Minibinder design against bacterial methionine aminopeptidase

Target, a bacterial methionine aminopeptidase: MTVESQQDVDGILGTGRIVARIRDQMLQAIEPGMTTAELDELGAALLDKYEARSAPRVTYGFPGATCISVNEEAADGIPGARVIKAGDIVNVDVSAEKGGYFADTGGTTVVPPGSPMKARLCHATQQALQHAMGAATAGAPINRIGKAIQRTAKAHGFKVIRNLAGHGIGRSLHEEPEDIVGFFDRHDSRRLGLGQVIAIEPFLSTRSTFVTEGEDGWTLIGHPLNRSAQYEHTIIVTRGAPIVATRSEARG

Starting binder: MLTAEERLSELIRLYFAAMEALERGEDAEELADRFDRLFEAFMESAEGRRAFRRYIRKWRRARR

A model of the two together, with the target as the first chain:
């Protein structure tokens, strides 16, 4: 969507704050011995508290309130009986609708004790998101986003999952542009517009450059030994630094 | 002969065949590297890029 009023801005920012709070509380709550279903119950309770609807549930009939992906699971993991263990890399992706406005956000953490590789993977992916947002200015080519992600991944010795992409958002969960890819396509001539609302979500990995549905029809997997990280913000494009609707409310 | 969509399907099949071989403990790193080169070459053509973007959009819509 492109924001056309202060109401649009307030709606995106309001839903953005909600999903950012839920993301951060879910990540903070992760402990060894929890199931992904128990973690999703926290997400569902917080969605109810904020009077927001789970976006994947209302949009696609997803069998969970949030997406929780563990280790080899790259994205869209169904909350269930899987037990989170020490050393696991866990992704939480939270998207919601409130008052007709959608926002989408995610983050990844490593359950202690972690490994230096997993810590570097999470750090590199956070840097990829920051560099990608820095490239997201009004009138800029969209392919600068993928260029920033790809360069950051290469600089840290990681791969990009090529068929996982950022997207337009705002009045529905997935809008045009539906393919803000994490690699540089020199032939992509599309440009960002002032007030455009997009989700940027780099996926970096240790092995996999491509994913597909596993046996449950939802959870996206590649190499069984792959580890991936994702960090996501919903932003509103400006002439300068974007408005980050899903930024953390650190300490307060 | 093969459409861009059919060529993309063959590349995806090759990728997962390599991943299954690695899962069984076979040396399929060369197959995975070959996939990466073939995918990059596929994306150099306008038809390849259009087929890939249609694949991403169709893939998302099929999840509804």
């Amino acid at each position: 969507m492109t924001v056309e009023s202060q109401q649009d801005v307030d709606g995106i920012l309001g839903t953005g704050r909600i999903v950012a709070r839920i993301r951060d509380q879910m990540l903070q709550a992760i402990e060894p011995g929890m199931t992904t279903a128990e973690l999703d119950e926290l997400g569902a309770a917080l969605l109810d508290k904020y009077e927001a609807r789970s976006a994947p549930r209302v949009t696609y009939g997803f069998p969970g309130a949030t997406c929780i992906s563990v280790n080899e699971e790259a994205a869209d993991g169904i909350p269930g009986a899987r037990v989170i263990k020490a050393g696991d890399i866990v992704n939480v992706d939270v998207s919601a609708e409130k008052g007709g406005y959608f926002a989408d956000t995610g983050g990844t953490t490593v359950v202690p004790p972690g490994s230096p590789m997993k810590a570097r993977l999470c750090h590199a992916t956070q840097q990829a998101l920051q560099h990608a947002m820095g490239a997201a200015t009004a009138g800029a080519p969209i392919n600068r986003i993928g260029k920033a992600i790809q360069r950051t991944a290469k600089a840290h010795g990681f791969k990009v999952i090529r068929n996982l992409a950022g997207h337009g958002i705002g009045r529905s969960l997935h809008e045009e542009p539906e393919d803000i890819v994490g690699f540089f396509d020199r032939h992509d001539s599309r440009r960002l517009g002032l007030g455009q609302v997009i989700a940027i979500e780099p996926f970096l990995s240790t092995r996999s450059t491509f994913v597909t549905e596993g046996e449950d029809g939802w959870t996206l997997i590649g190499h069984p030994l792959n580890r991936s990280a994702q960090y996501e913000h919903t932003i509103i494009v400006t002439r300068g630094a974007p408005i980050v609707a899903t930024r953390s409310e650190a300490r307060g | 002969m093969l459409t861009a969509e059919e060529r993309l399907s063959e590349l995806i099949r090759l990728y997962f065949a390599a991943m299954e071989a690695l899962e069984r403990g076979e040396d399929a790193e060369e197959l995975a590297d070959r996939f990466d080169r073939l995918f990059e070459a596929f994306m150099e053509s306008a038809e390849g890029r259009r087929a890939f973007r249609r694949y991403i959009r169709k893939w998302r819509r099929a999840r509804r």

All structures and binding effects here are computed estimates that only experiments could confirm.

1. The Leu22→Met + Arg49→Gln + Arg53→Ala variant of the binder shows greatly reduced predicted binding, so the starting design remains the running best. Originally, Leu22 rests on target His223, Arg49 rests on target His187, and Arg53 forms salt bridges with target Asp179, Asp185 and Asp188. The candidate has no reliable pose. Removing the positive charge facing those aspartates is a plausible cause, though no swap is tested alone.

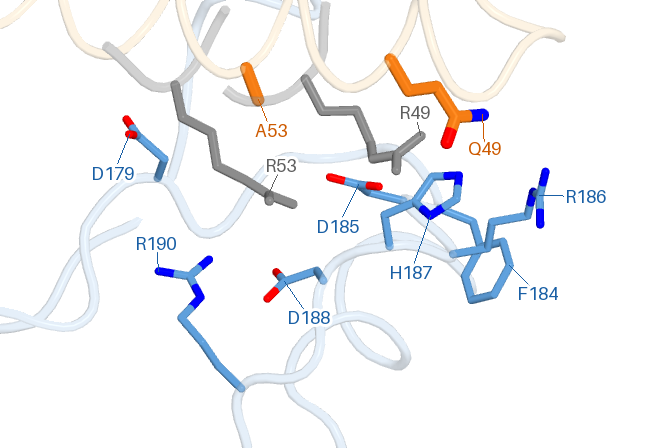
Arg53→Ala and Arg49→Gln near target Asp179, Asp185, His187 and Asp188, with old side chains in gray, new ones in orange and target residues in blue. The close-ups each come from a single predicted structure, whose polar contacts are dashed; the text counts only contacts that most of the models share.

2. Ile12→Glu + Arg53→Asn is worth a look, because it sharply impairs predicted binding. Again the model cannot place the binder with confidence. Glutamate puts a charge where Ile12 made a hydrophobic contact with target Phe210, and neutral asparagine cannot replace the salt bridges of Arg53. Either could be responsible, and both are discarded.

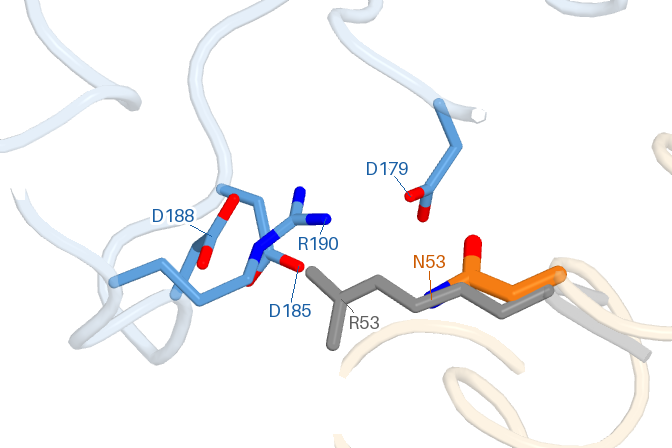
Arg53→Asn, laid onto the earlier design's pose, with target Asp179, Asp185, Asp188 and Arg190.

3. Note: Met43→Ile + Arg63→Lys + Arg64→Glu is expected to weaken the complex greatly, and is dropped. In the running best, Met43 lies against target Phe183 and Arg64 against target Tyr60. Arg63 pairs with target Asp76 and Glu213 and hydrogen-bonds to the backbone of target Trp218. Lysine keeps the charge but lacks arginine's broad hydrogen-bonding group, while Glu64 adds negative charge next door. Without a trustworthy pose, these explanations remain guesses.

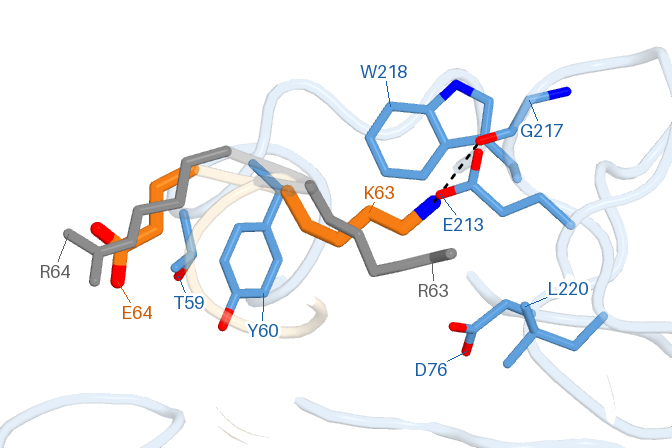
Arg63→Lys and Arg64→Glu with target Tyr60, Asp76, Glu213 and Trp218.

4. Against the running best, Tyr15→His + Phe16→Val is predicted to win on binding by a wide margin, and both swaps carry forward. His15, in helix 1, still leans on target Phe210 but gives up the tyrosine's hydrogen bonds to the backbone of target Thr209 and Phe210. Phe16 covered target Val211 and Thr212, whereas Val16 only grazes Thr212. Elsewhere, binder Glu29 gains a salt bridge to target Arg207 and a hydrogen bond to target His223, although binder Glu44 loses its bridge to target Arg186. Smaller side chains may let the binder settle differently against this target loop.

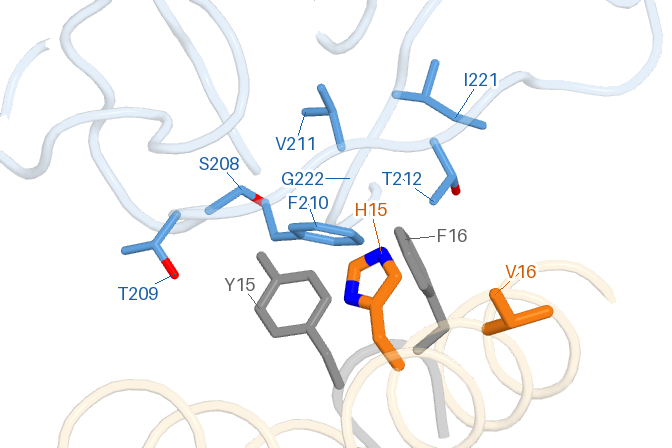
Tyr15→His and Phe16→Val beside target Thr209, Phe210, Val211 and Thr212.

5. The Ala46→Gly + Ile56→Val variant shows reduced predicted binding and is not kept. Both swaps trim helix 3. Gly46 mostly loses alanine's contact with target His187, while Val56 still meets target Asn163. Binder Arg50 picks up His187, but binder Arg60 loses target Gly166 and His167. Looser packing and glycine's poor helix propensity may outweigh the new contact.

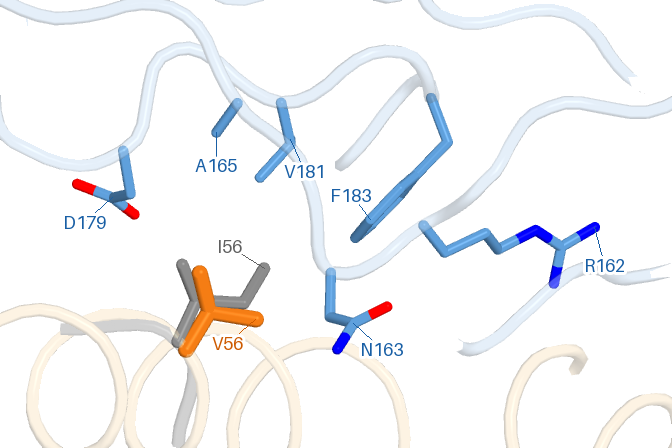
Ile56→Val near target Asn163, Asp179 and Val181.

6. Leu22→Pro + Ala46→Gln severely impairs predicted binding, leaving the running best in place. Gln46 reaches target Arg186 and adds a hydrogen bond to target His187. Pro22, however, abandons the leucine's packing on target His223 and Pro224, and binder Glu29 loses its links to target Arg207 and His223. Proline cannot donate a backbone hydrogen bond, so distortion of helix 1 is the likelier cause.

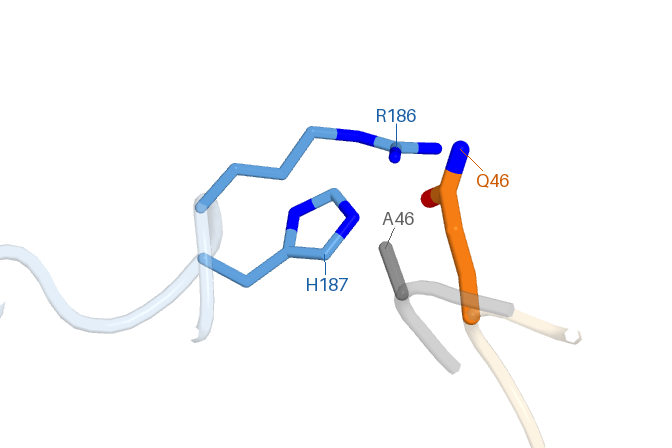
Ala46→Gln beside target Arg186 and His187.

7. Note: Ala21→Gly + Glu23→Gln is expected to strengthen the complex, and this candidate becomes the running best. Position 21 has no lasting target contact as either residue. Glu23 only brushed target Pro224, and Gln23 brushes target Ile221 as well. Binder His15 gains packing on target Thr212, while binder Arg60 loses a backbone hydrogen bond to target Gly166. These small shifts do not clearly explain the gain.

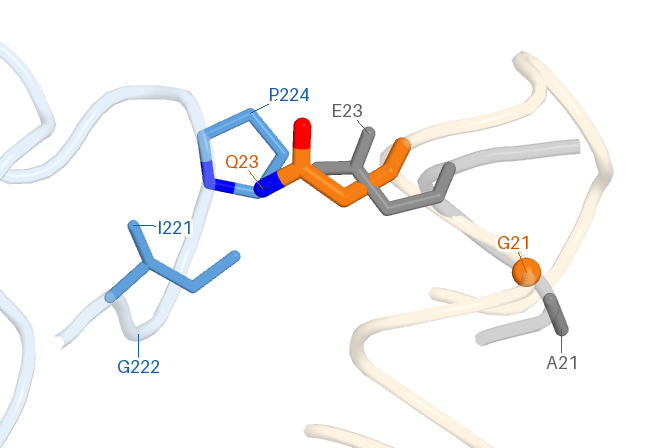
Glu23→Gln and Ala21→Gly with target Ile221, Gly222 and Pro224.

8. Against the running best, Leu22→Met + Arg53→Lys is predicted to lose on binding, and is set aside. Met22 keeps the contacts with target His223 and Pro224. Lys53 keeps the salt bridges to target Asp179, Asp185 and Asp188, but no longer packs against Asp188. Alongside candidates 1 and 2, this suggests that positive charge here helps hold the pose and that arginine fits best, although the methionine may contribute to the loss.

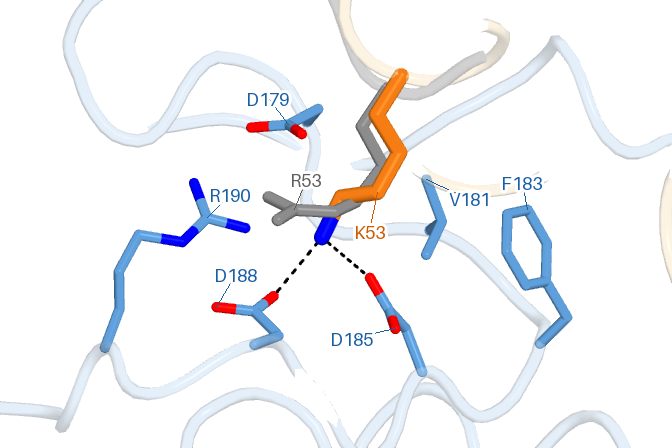
Arg53→Lys among target Asp179, Asp185, Asp188 and Arg190.

9. The Tyr55→Trp + Ile56→Leu + Arg60→Gln variant shows improved predicted binding, and all three swaps carry forward. Tyr55 packed against target Phe210, and the larger Trp55 spans both Phe210 and target Asn163. Leu56 preserves the contact with Asn163. Gln60 surrenders arginine's hydrogen bonds to the backbone of target Ala165 and Glu178 and its packing on target His167 and His174; binder Arg64 now meets His174 instead. The wider aromatic surface may account for the gain, but it is not isolated.

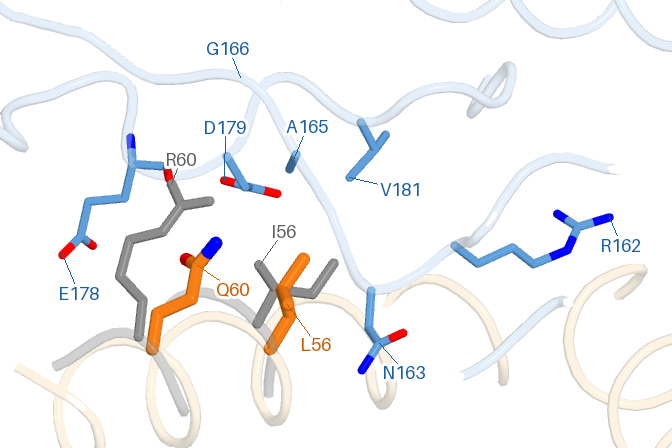
Ile56→Leu and Arg60→Gln near target Asn163, Ala165, Glu178 and Asp179.

10. His15→Tyr + Trp55→Tyr is worth a look, because it strongly impairs predicted binding. Tyr15 adds hydrogen bonds to the backbone of target Phe210 and Ile221, but Tyr55 falls short of target Asn163, and binder Arg49 loses its salt bridge to target Asp185. Extra hydrogen bonds do not guarantee a better design. The result supports keeping His15 and Trp55 without separating their contributions.

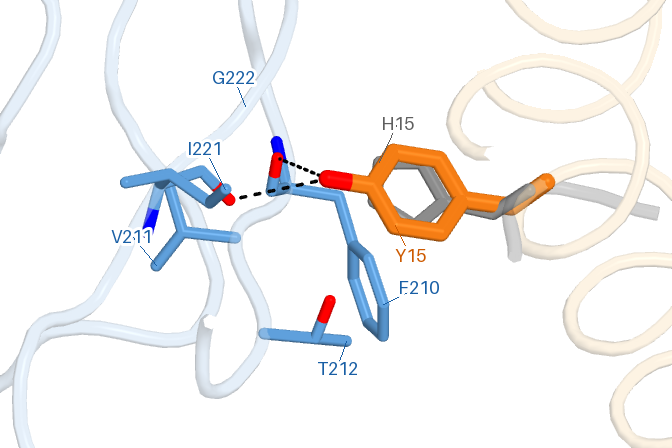
His15→Tyr with target Phe210, Thr212 and Ile221.

11. Note: Ala4→Pro + Glu20→Arg + Glu47→Asp is expected to leave the complex essentially unchanged, and is not adopted. None of these positions holds a steady target contact before or after. Unlike Pro22, Pro4 sits near the start of helix 1, where proline is generally easier to accommodate.

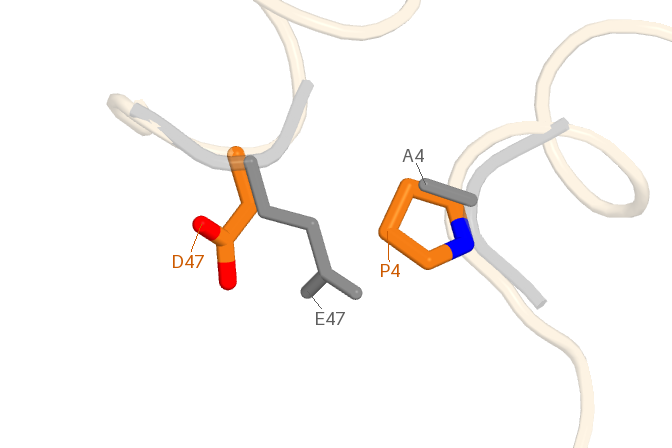
Ala4→Pro and Glu47→Asp, with no target residue close enough to draw.

12. Against the running best, Glu20→Arg + Glu30→Asp is predicted to tie on binding, so nothing carries forward. Both positions stay clear of the target, which probably explains why even a charge reversal passes unnoticed. Binder Arg49 and Arg53 lose packing on target Asp185 and Asp188, respectively, but keep their salt bridges.

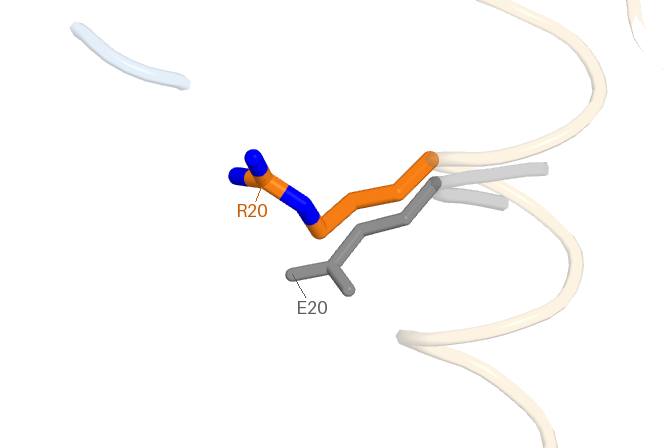
Glu20→Arg, with no target residue within drawing range.

13. The His15→Tyr + Arg49→Gln + Arg63→Asn variant shows reduced predicted binding and is dropped. Tyr15 again bonds to the backbone of target Phe210 and Ile221. Gln49 trades the salt bridge to target Asp185 for a hydrogen bond to the backbone of target Phe184. The short, neutral Asn63 retains only a hydrogen bond to target Glu213, letting go of target Asp76, Trp218 and Leu220, and binder Trp59 loses its own bond to Glu213. Poorer charge pairing is a reasonable explanation, though Tyr15 may share the blame.

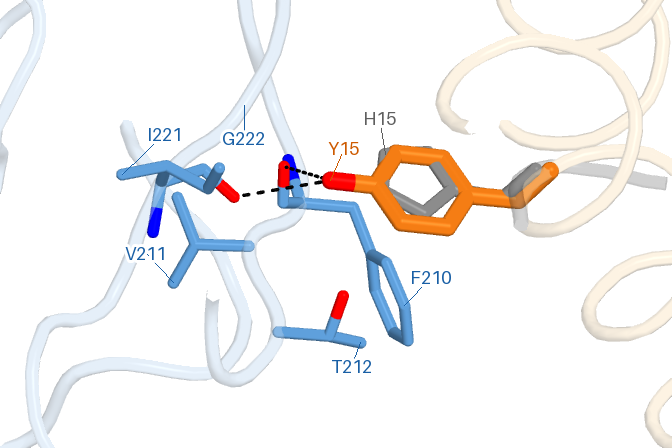
His15→Tyr beside target Phe210, Val211, Thr212 and Ile221.

14. Glu20→Arg + Lys58→Arg barely moves predicted binding, and the running best stands. Neither position engages the target, and the swap at 58 conserves charge. Binder Arg53 shifts its packing from target Asp188 to Val181 with no evident effect.

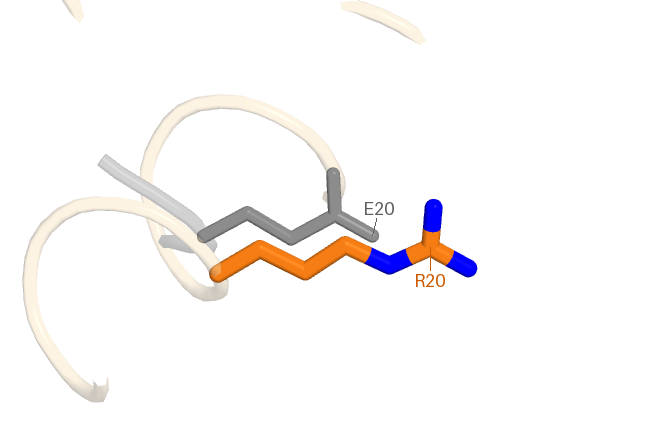
Glu20→Arg, with no target residue near enough to show.

15. Note: Leu8→Met + Leu38→Glu is expected to leave the complex about as strong, and is not retained. Met8 reaches target Phe210, which Leu8 did not, but binder Ile12 loses its contact with the same ring. One hydrophobic contact appears to replace another. Position 38 stays off the interface.

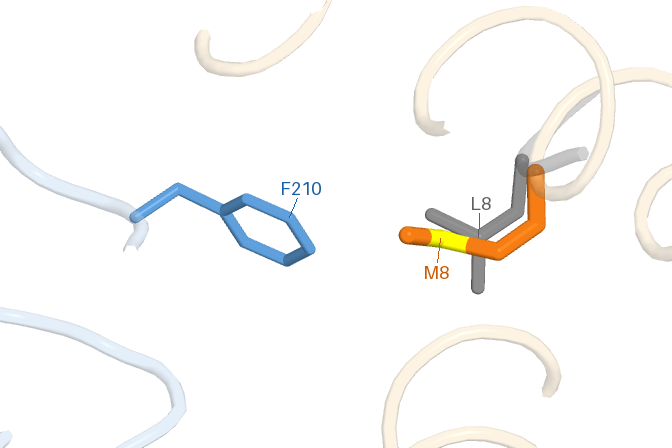
Leu8→Met next to target Phe210.

16. Against the running best, His15→Val + Glu29→Tyr + Arg64→Met is predicted to lose heavily on binding, and is discarded. Val15 keeps target Phe210 but loses target Thr212. Tyr29 packs on target His223 and Leu225 but forfeits the salt bridge to target Arg207 and the hydrogen bond to His223, and binder Asp36 also releases Arg207. Met64 preserves the packing on target Tyr60 and His174, which points toward the other two swaps as the cause.

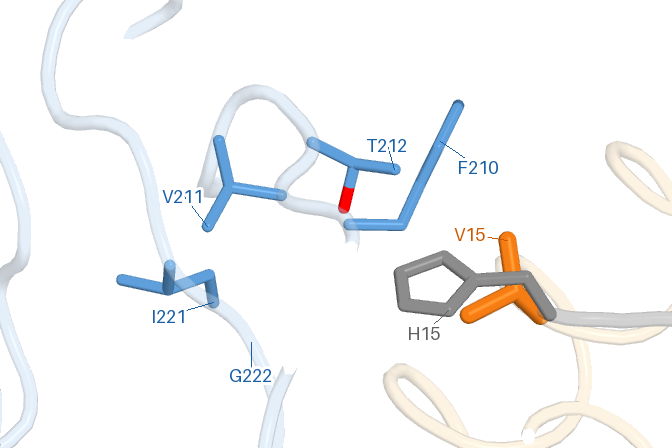
His15→Val near target Phe210 and Thr212.

17. The Leu8→Met + Glu20→Arg variant shows roughly unchanged predicted binding and is not kept. Met8 again reaches target Phe210, this time without costing Ile12 its contact, while Arg20 remains away from the target. More packing on this already well-covered ring seems to add little.

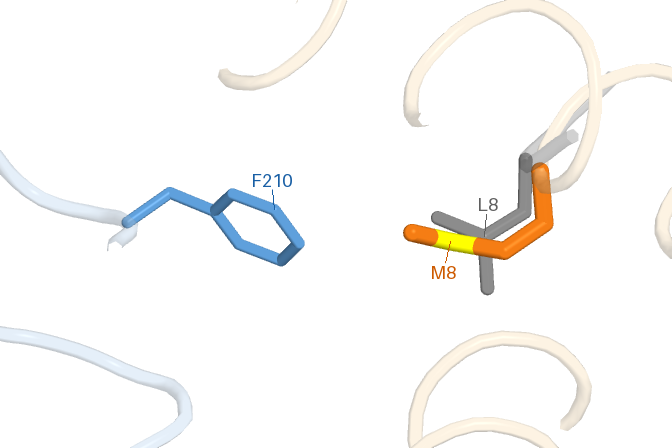
Leu8→Met with target Phe210.

The best design overall is candidate 9, predicted to bind far better than the start and modelled with a confident interface. It carries Tyr15→His + Phe16→Val + Ala21→Gly + Glu23→Gln + Tyr55→Trp + Ile56→Leu + Arg60→Gln.

Final binder: MLTAEERLSELIRLHVAAMEGLQRGEDAEELADRFDRLFEAFMESAEGRRAFRRWLRKWQRARR

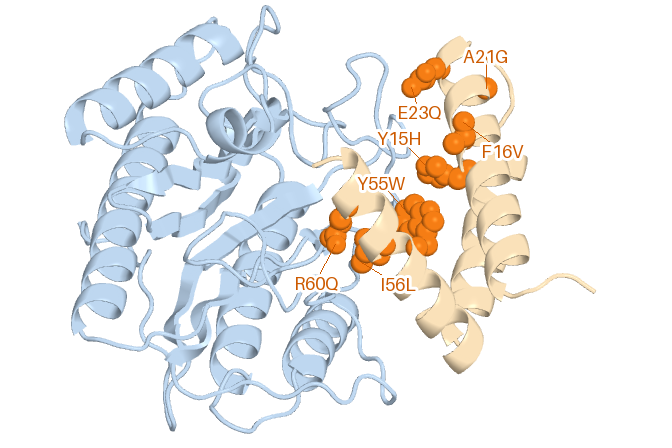
The whole final complex, with the target in pale blue, the binder in pale orange and side chains that differ from the start as orange spheres.

The predictions favor a hydrophobic cluster around target Phe210, supplied by binder Ile12, Phe35, Phe39, Phe52 and Trp55, with Trp55, Leu56 and Trp59 also covering target Asn163. Beside it, they favor histidine at binder position 15, paired with a small residue at 16, and leucine at 22 against target His223 and Pro224.

Around this core, they favor matched charges. Binder helix 2 presents Glu29, Asp33 and Asp36 to target Arg207, and Glu40 to target Arg162. Helix 3 presents Arg49 and Arg53 to the target's aspartate-rich loop, and Arg63 to target Asp76 and Glu213.

Since the swaps come in groups, the cautions are inferences. The predictions argue against replacing those arginines or Glu29, putting charge at 12 or proline at 22, using tyrosine or valine at 15, and trimming 46 and 56 together. The swaps tried at binder positions 4, 8, 20, 30, 38, 47 and 58 appear tolerated but offer no predicted gain.